The binder, a nanobody, covers a mostly helical surface where hydrophobic side chains lie among charged ones, beside a short loop. That surface belongs to a TfoX C-terminal domain-containing protein from Planctomycetota, of which this may be just one domain. All structures and effects on binding here are computed, not measured.

Target: MPDDCTPIAQLRNLGVACERDLNAVQIYTLGDIKELGIEKTFEVLMLGRIARGARHRNGGGTTFNAVYLYALYGAVHDIDWRAIPDVKKSRFKELTARMRKEHGS

Starting binder: QVKLQESGGGLVQPGESLTLSCAVSVRIAWLNSVGWYRQAPGKQREMVASINAIGITTYLDSVKGRFTVSRDNTKNTVKLQMNSLKPEDTAIYYCNAKDRLEGIDYDYWGQGTQVTVSS

A model of the two together, with the target as the first chain:
Amino acid sequence: MPDDCTPIAQLRNLGVACERDLNAVQIYTLGDIKELGIEKTFEVLMLGRIARGARHRNGGGTTFNAVYLYALYGAVHDIDWRAIPDVKKSRFKELTARMRKEHGS
Amino acid sequence: QVKLQESGGGLVQPGESLTLSCAVSVRIAWLNSVGWYRQAPGKQREMVASINAIGITTYLDSVKGRFTVSRDNTKNTVKLQMNSLKPEDTAIYYCNAKDRLEGIDYDYWGQGTQVTVSS
């Protein structure tokens, strides 16, 4: 189990690209994710990427992709993102749909 | 709680420039918006400039083109560059931060810094 000082790129499901994006919004460690919470971390990550000009080829819908929430949940619980509980996946899909409405178009 | 401390206010002549700075006690990238309000004697507090989490800036119409809001995430500071100052810009300027956490809106204020523009 990684400790709270563990850098982002050393966490399960997360790599150097995710670390760059999270560091750009002042999230550096597992402890920062735990302090902010998974859902707020996801929101800050996605909004930070938008601020830096992130775009998807087919539009902004992929900016709030639930797979990033699966990855964050798994990083905190040390679980492969493909194996997180189905009830959590469903909740995260609902959350990302709501966030697209709040911040989208 | 989020603490905000303004600096850089003072007395200037019309047409001069002034830079306000605001030290923020938390990581400003985590906040929904940061910015500046002002209140002149006998008037209501009004938004002057803000920058939100996605980098969109909003300005009071009377300051557009003269004022620029910016933030520095590494220094946890928010700045307001005020150019071409006019007597009507005289006010107490307040740093403001807004956050939304678990469906609750939070609004934070500094104590203010005086800006006086006189002939």
């Amino acid at each position: 189990m990684p400790d709270d000082c563990t850098p982002i790129a050393q966490l399960r499901n997360l790599g150097v690209a995710c670390e760059r994006d999270l560091n750009a919004v002042q999230i550096y460690t597992l402890g920062d994710i735990k302090e902010l919470g998974i859902e707020k971390t996801f929101e800050v990550l996605m909004l930070g990427r938008i601020a830096r000009g992130a775009r998807h080829r087919n539009g902004g819908g992929t900016t709030f992709n639930a797979v990033y929430l699966y990855a964050l949940y798994g990083a905190v619980h040390d679980i492969d993102w493909r194996a997180i509980p189905d009830v959590k996946k469903s909740r995260f899909k609902e959350l990302t749909a709501r966030m697209r409405k709040e911040h989208g178009s | 709680q989020v603490k905000l401390q303004e600096s850089g206010g003072g007395l200037v002549q019309p047409g001069e420039s002034l830079t306000l700075s605001c030290a923020v006690s938390v990581r400003i990238a985590w906040l929904n918006s940061v910015g500046w309000y002002r209140q002149a004697p006998g008037k209501q507090r009004e938004m002057v400039a803000s920058i939100n989490a996605i980098g969109i800036t909003t300005y009071l119409d009377s300051v557009k083109g003269r004022f620029t809001v910016s933030r520095d995430n590494t220094k946890n500071t928010v700045k307001l560059q005020m150019n071409s100052l006019k007597p009507e810009d005289t006010a107490i300027y307040y740093c403001n931060a807004k956050d939304r956490l678990e469906g609750i809106d939070y609004d934070y204020w500094g104590q203010g810094t005086q800006v006086t523009v006189s002939s």

Numbering runs sequentially along each chain, without an antibody scheme. Each step edits the current lead, initially the starting binder, and is compared with it.

Step 1. Should R27S, in CDR1, bind worse than the current lead?

Result: Yes, it is predicted to bind worse. The binder's Arg27 lies against target Gln26, hydrogen-bonds to its backbone and forms a salt bridge with target Asp32. Serine probably lacks the reach for this, and the variant cannot be placed reliably. The edit is dropped.

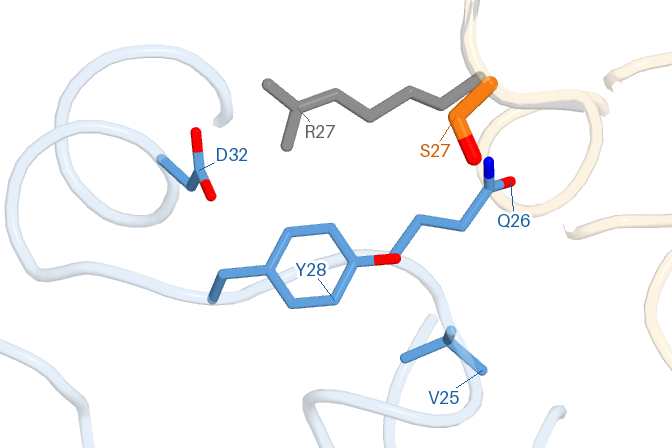
R27S laid onto the earlier pose near target Gln26 and Asp32, with the old side chain gray, the new one orange and target residues blue. Throughout, dashed lines are the polar contacts of just the one model drawn; the description keeps to bonds found in a majority of the models.

Step 2. Does D99N, in CDR3, leave predicted binding unchanged?

Result: No, it goes up. The salt bridge from binder Asp99 to target Lys40 becomes a hydrogen bond from Asn99, while binder Ile28 and Ala29 lose contacts with target Gln26. A neutral amide may suit a lysine flanked by target Glu39 and Glu43 better than another acid does. This becomes the current lead.

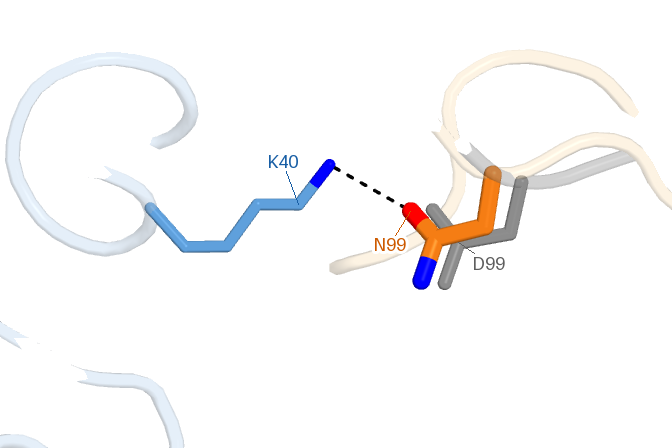
D99N beside target Lys40.

Step 3. After A53T, in CDR2, how well is the binder expected to bind?

Result: Probably less well than before. Alanine and threonine both rest against target Leu47, so the contacts do not explain the loss, though a hydroxyl may be unwelcome beside leucine. Ala53 stays.

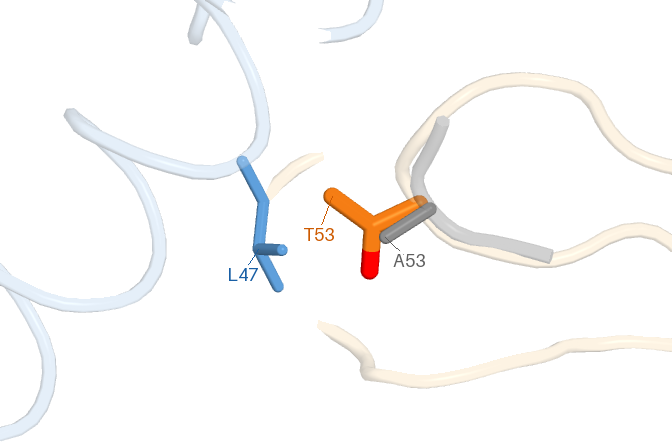
A53T beside target Leu47.

Step 4. Is W30Y, in CDR1, likely to strengthen binding?

Result: No, it is predicted to weaken it greatly. The binder's Trp30 touches target Gln26, Ile27, Glu35 and Leu36 and hydrogen-bonds to the backbone of target Val25, while its own backbone bonds to target Lys40. Tyrosine yields no dependable complex, perhaps because it lacks the indole's breadth and ring NH. Trp30 stays.

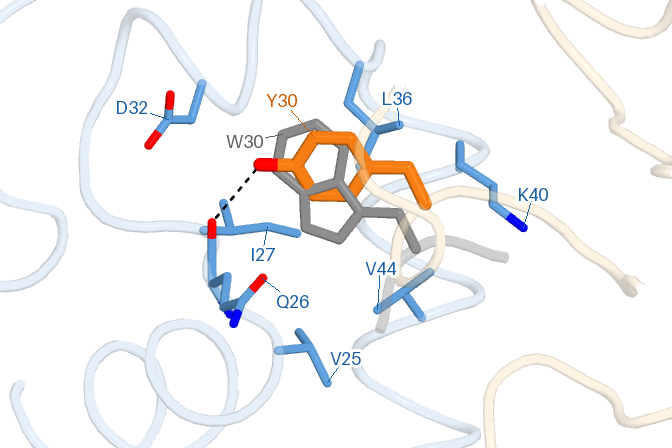
W30Y among target Val25, Gln26, Ile27, Leu36 and Lys40.

Step 5. Is R27K+R100Y, in CDR1 and CDR3, tolerated without loss of predicted affinity?

Result: No, affinity is lost. Binder Lys27 keeps arginine's contacts with target Gln26 but not the salt bridge to Asp32. Binder Tyr100 keeps the backbone bond to target Lys40, but trades a salt bridge with target Glu102 for a hydrogen bond to target Arg98. Either lost charge pair could matter, and neither edit is carried forward.

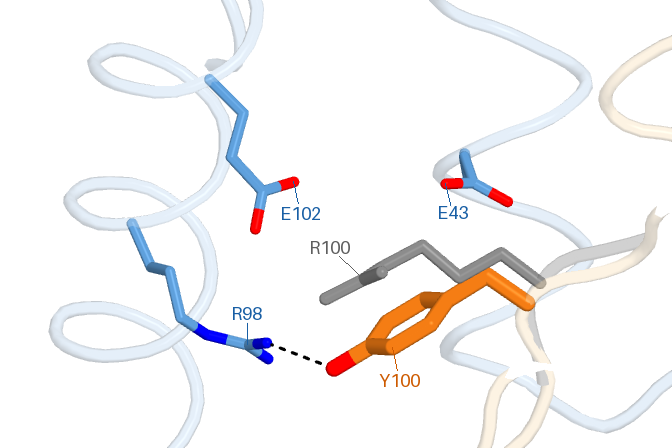
R100Y near target Glu43, Arg98 and Glu102.

Step 6. What is the predicted effect on binding of A29G+I54V, in CDR1 and CDR2?

Result: Negative. Binder position 29 gives up its contact with target Val25 and gains a backbone bond to Gln26. Binder Ile54 spans target Leu47, Ile50 and Ala51, whereas valine reaches only Ala51. Both edits shrink the hydrophobic contact, a plausible cause that cannot be pinned on either alone. Both are dropped.

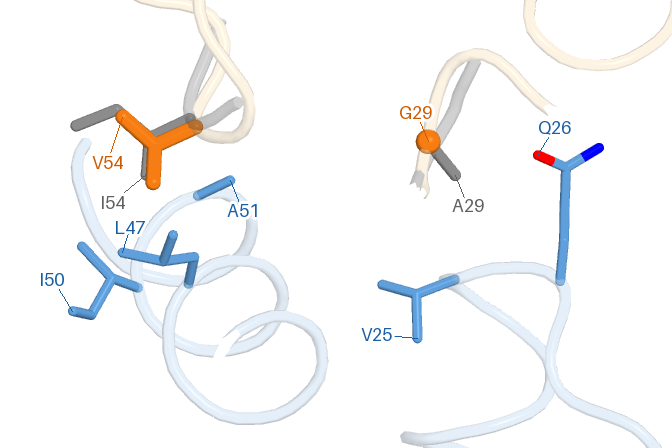
A29G+I54V with target Val25, Gln26, Leu47, Ile50 and Ala51.

Step 7. Should W30V, in CDR1, bind worse than the current lead?

Result: Yes, worse binding is expected. Valine keeps the backbone bond to target Lys40 and touches target Leu36 and Val44, but loses tryptophan's hold on Val25, Gln26, Ile27 and Glu35. Binder Ala53 also leaves target Leu47, and binder Ile54 leaves Ile50. Valine seems to fill only part of the site, so Trp30 stays.

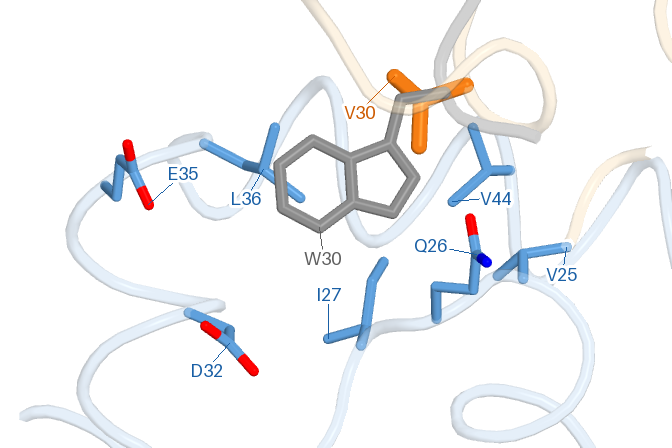
W30V among target Val25, Gln26, Ile27, Leu36 and Val44.

Step 8. Does R100Y alone, in CDR3, leave predicted binding unchanged?

Result: No, it falls sharply. No trustworthy binding mode emerges once binder Arg100 is replaced, suggesting that its positive charge matters opposite target Glu102. The contacts do not explain why the loss is milder alongside R27K in step 5. Arg100 stays.

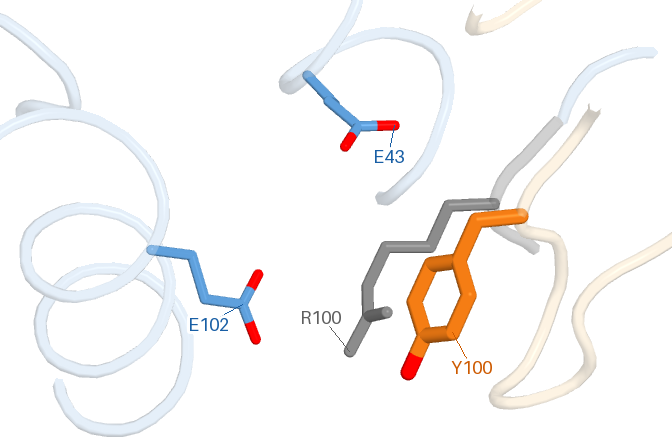
R100Y near target Glu43 and Glu102.

Step 9. After N99G, in CDR3, how well is the binder expected to bind?

Result: Probably less well than before. Glycine has no side chain to bond with target Lys40. Binder Leu101 also loses Lys40, Arg100 loses target Glu102, and Ile54 loses target Ala51. Binder Ile28 and Ala29 regain their contacts with target Gln26, which apparently does not compensate. Asn99 stays.

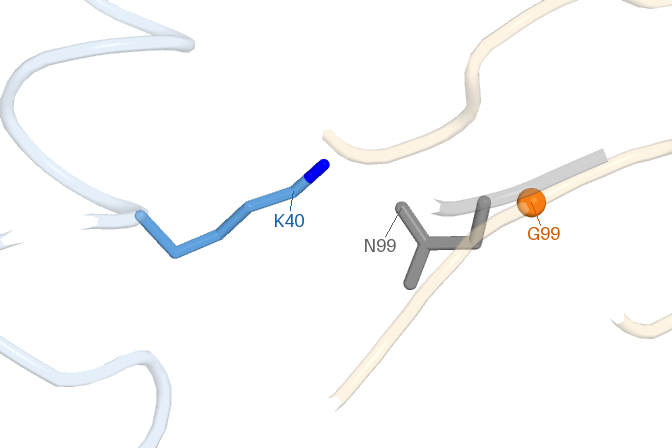
N99G beside target Lys40.

Step 10. Is I28Y, in CDR1, likely to strengthen binding?

Result: No, a large loss is predicted. The binder's Ile28 only grazes target Gln26, yet tyrosine leaves the placement of the binder uncertain. So slight a contact cannot explain this; the ring may instead distort the loop carrying Trp30. The edit is dropped.

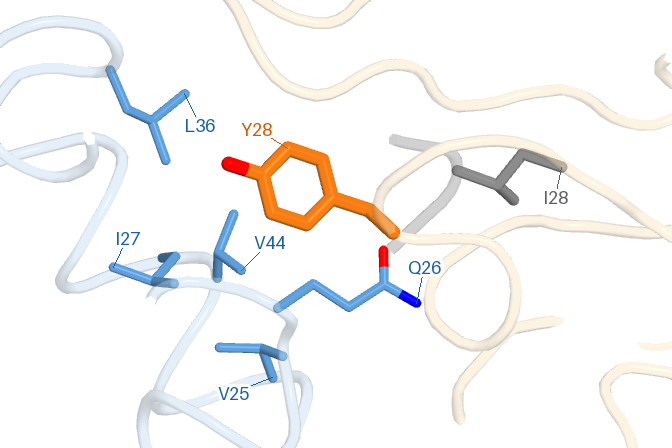
I28Y near target Val25, Gln26, Ile27 and Leu36.

Step 11. Is N99E, in CDR3, tolerated without loss of predicted affinity?

Result: No, affinity drops. Glutamate could in principle pair with target Lys40, but it makes no lasting contact and asparagine's hydrogen bond is gone, although binder Ala29 regains target Gln26. With aspartate, glycine and glutamate all behind, a neutral hydrogen-bonding side chain seems to fit best. Asn99 stays.

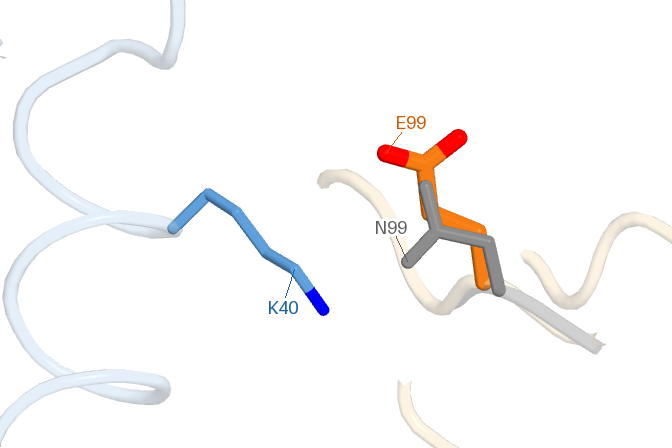
N99E beside target Lys40.

Step 12. What is the predicted effect on binding of T57I, in CDR2?

Result: Positive. Neither threonine nor isoleucine touches the target consistently, and the only gain is binder Ala29 settling against target Gln26. The effect is presumably indirect, and the contacts leave it largely unexplained. The current lead now carries D99N+T57I.

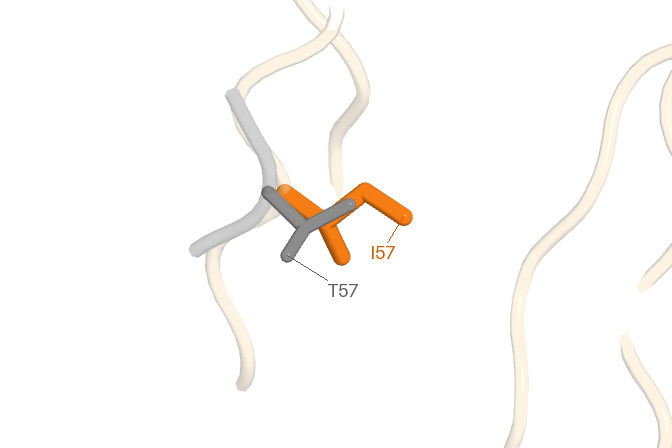
T57I, with no target residue close enough to be drawn.

Step 13. Should E102P, in CDR3, bind worse than the current lead?

Result: Yes, much worse by prediction. The binder's Glu102 only brushes target Glu39, while proline sits against it, so the contacts do not account for the loss. Proline restricts the backbone and may bend the loop that presents binder residues 99 to 101 to target Lys40. The edit is dropped.

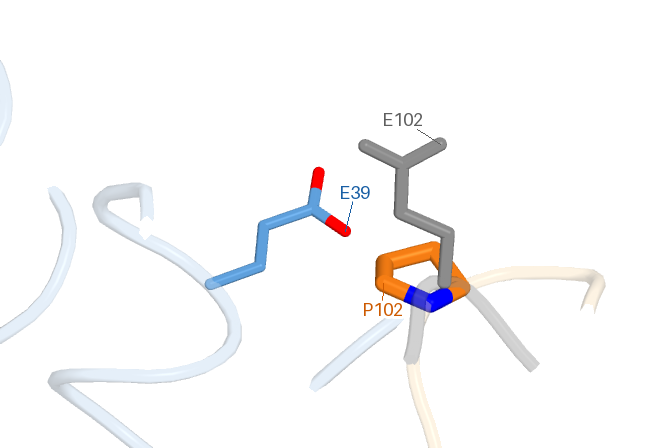
E102P beside target Glu39.

Step 14. Does W30R, in CDR1, leave predicted binding unchanged?

Result: No, it drops steeply. In the current lead, binder Trp30 bonds to the backbone of target Val25 and Gln26 and touches Ile27, Asp32, Glu35 and Leu36. Despite those nearby acids, arginine gives no credible pose. A flexible, charged chain is probably a poor substitute for a broad ring on this partly hydrophobic patch. Trp30 stays.

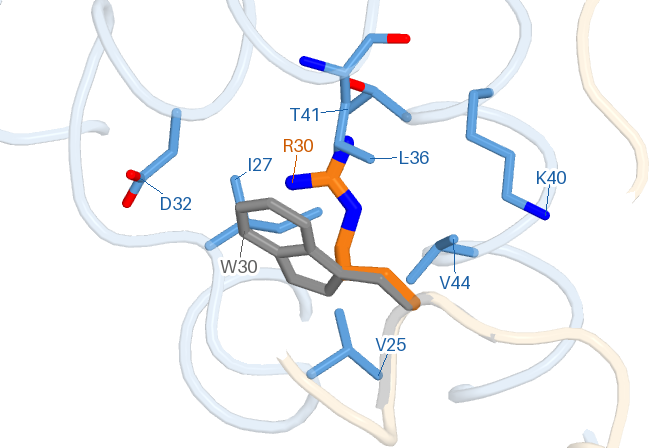
W30R laid onto the earlier pose among target Val25, Ile27, Asp32, Leu36 and Val44.

Step 15. After R27K+A29V, both in CDR1, how well is the binder expected to bind?

Result: Probably better than before. Binder Lys27 touches and hydrogen-bonds to target Gln26, without the salt bridge to Asp32. Binder Val29 meets target Val25 and Gln26 as alanine does, but offers more hydrophobic surface. Binder Trp30 gains target Val44 while losing Asp32, Glu35 and its bond to the Gln26 backbone. Snugger hydrophobic packing may be the reason, though neither edit is tested alone. Both join the current lead.

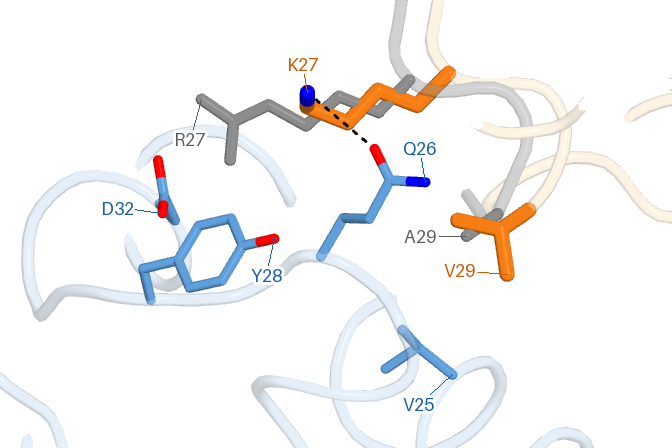
R27K+A29V near target Val25, Gln26 and Asp32.

Step 16. Is K27T+N99D, in CDR1 and CDR3, likely to strengthen binding?

Result: No, it is expected to weaken it severely. The edits replace binder Lys27, bonded to target Gln26, and binder Asn99, bonded to target Lys40, and no convincing complex forms. A short side chain at 27 and an acid at 99 have each fared worse before, so both may contribute. Neither is kept.

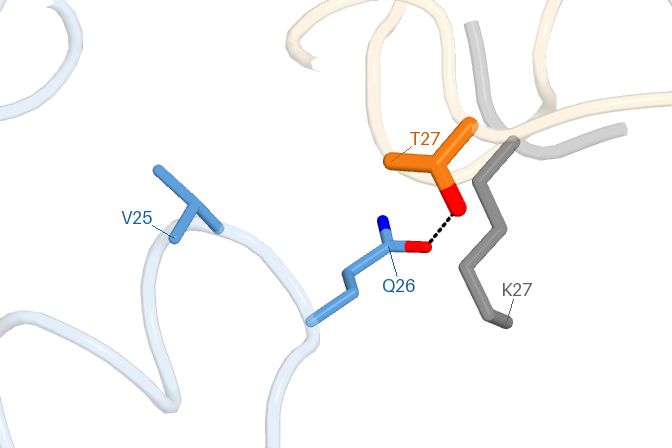
K27T near target Val25 and Gln26.

Step 17. Is V29F, in CDR1, tolerated without loss of predicted affinity?

Result: No, the loss is large. Binder Val29 nestles against target Val25 and Gln26, whereas the phenylalanine variant cannot be positioned with confidence. The space probably fits a small aliphatic group but not a ring. Val29 stays.

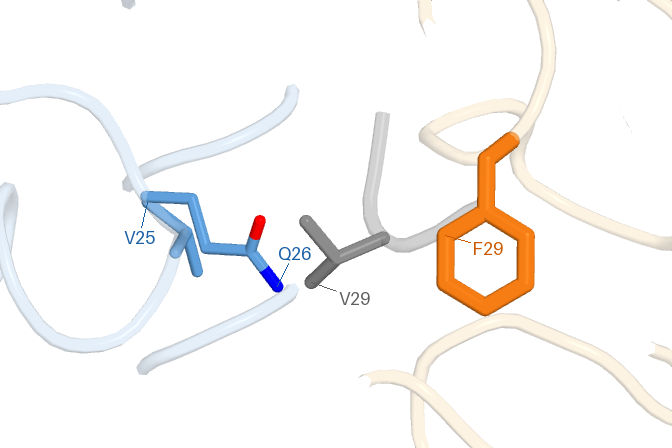
V29F laid onto the earlier pose beside target Val25 and Gln26.

Step 18. What is the predicted effect on binding of N32K+R100E, in CDR1 and CDR3?

Result: Negative, and strongly so. Binder Asn32 hydrogen-bonds to target Lys40 and Glu43, but lysine holds neither. Binder Glu100 replaces the salt bridge to target Glu102 with a negative charge close to both that residue and target Glu43. Repulsion and lost bonds probably add up, though their shares are unknown. Both edits are dropped.

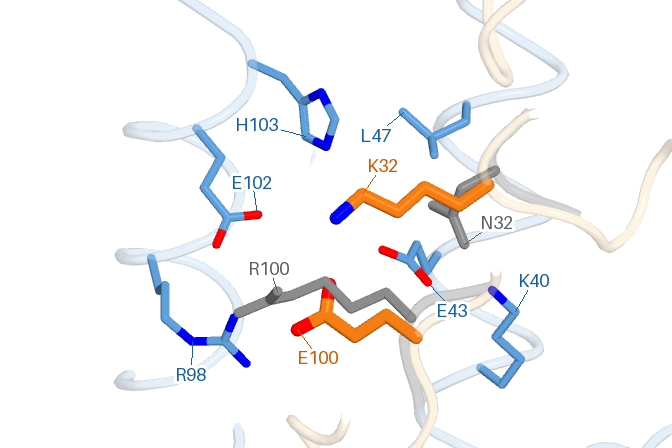
N32K+R100E with target Lys40, Glu43 and Glu102.

The best design overall comes from step 15 and carries R27K+A29V+T57I+D99N. It is predicted to bind far better than the starting binder, with a confidently modelled interface.

Final binder: QVKLQESGGGLVQPGESLTLSCAVSVKIVWLNSVGWYRQAPGKQREMVASINAIGIITYLDSVKGRFTVSRDNTKNTVKLQMNSLKPEDTAIYYCNAKNRLEGIDYDYWGQGTQVTVSS

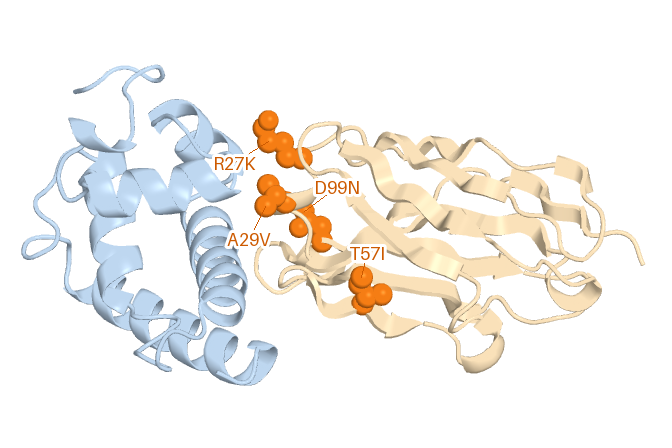
The final complex, with the target pale blue, the binder pale orange and the side chains that differ from the start as orange spheres.

For this target, the predictions favor a binder centered on Trp30, which spans the target's loop and its hydrophobic Leu36 and Val44. Beside target Val25 and Gln26, they favor a long, basic side chain at binder position 27 and a small aliphatic one at 29, with lysine plus valine the best pairing tried. Binder Ala53 and Ile54 suit the hydrophobic patch of target Leu47, Ile50 and Ala51.

Around target Lys40, they favor neutral asparagines at binder positions 32 and 99, with Leu101 alongside and Arg100 facing target Glu102. Isoleucine at 57 helps without steady contact. They disfavor replacing Trp30, short side chains at 27, aromatic rings at 28, 29 or 100, threonine at 53, glycine at 99, acids at 99 or 100, and proline at binder position 102.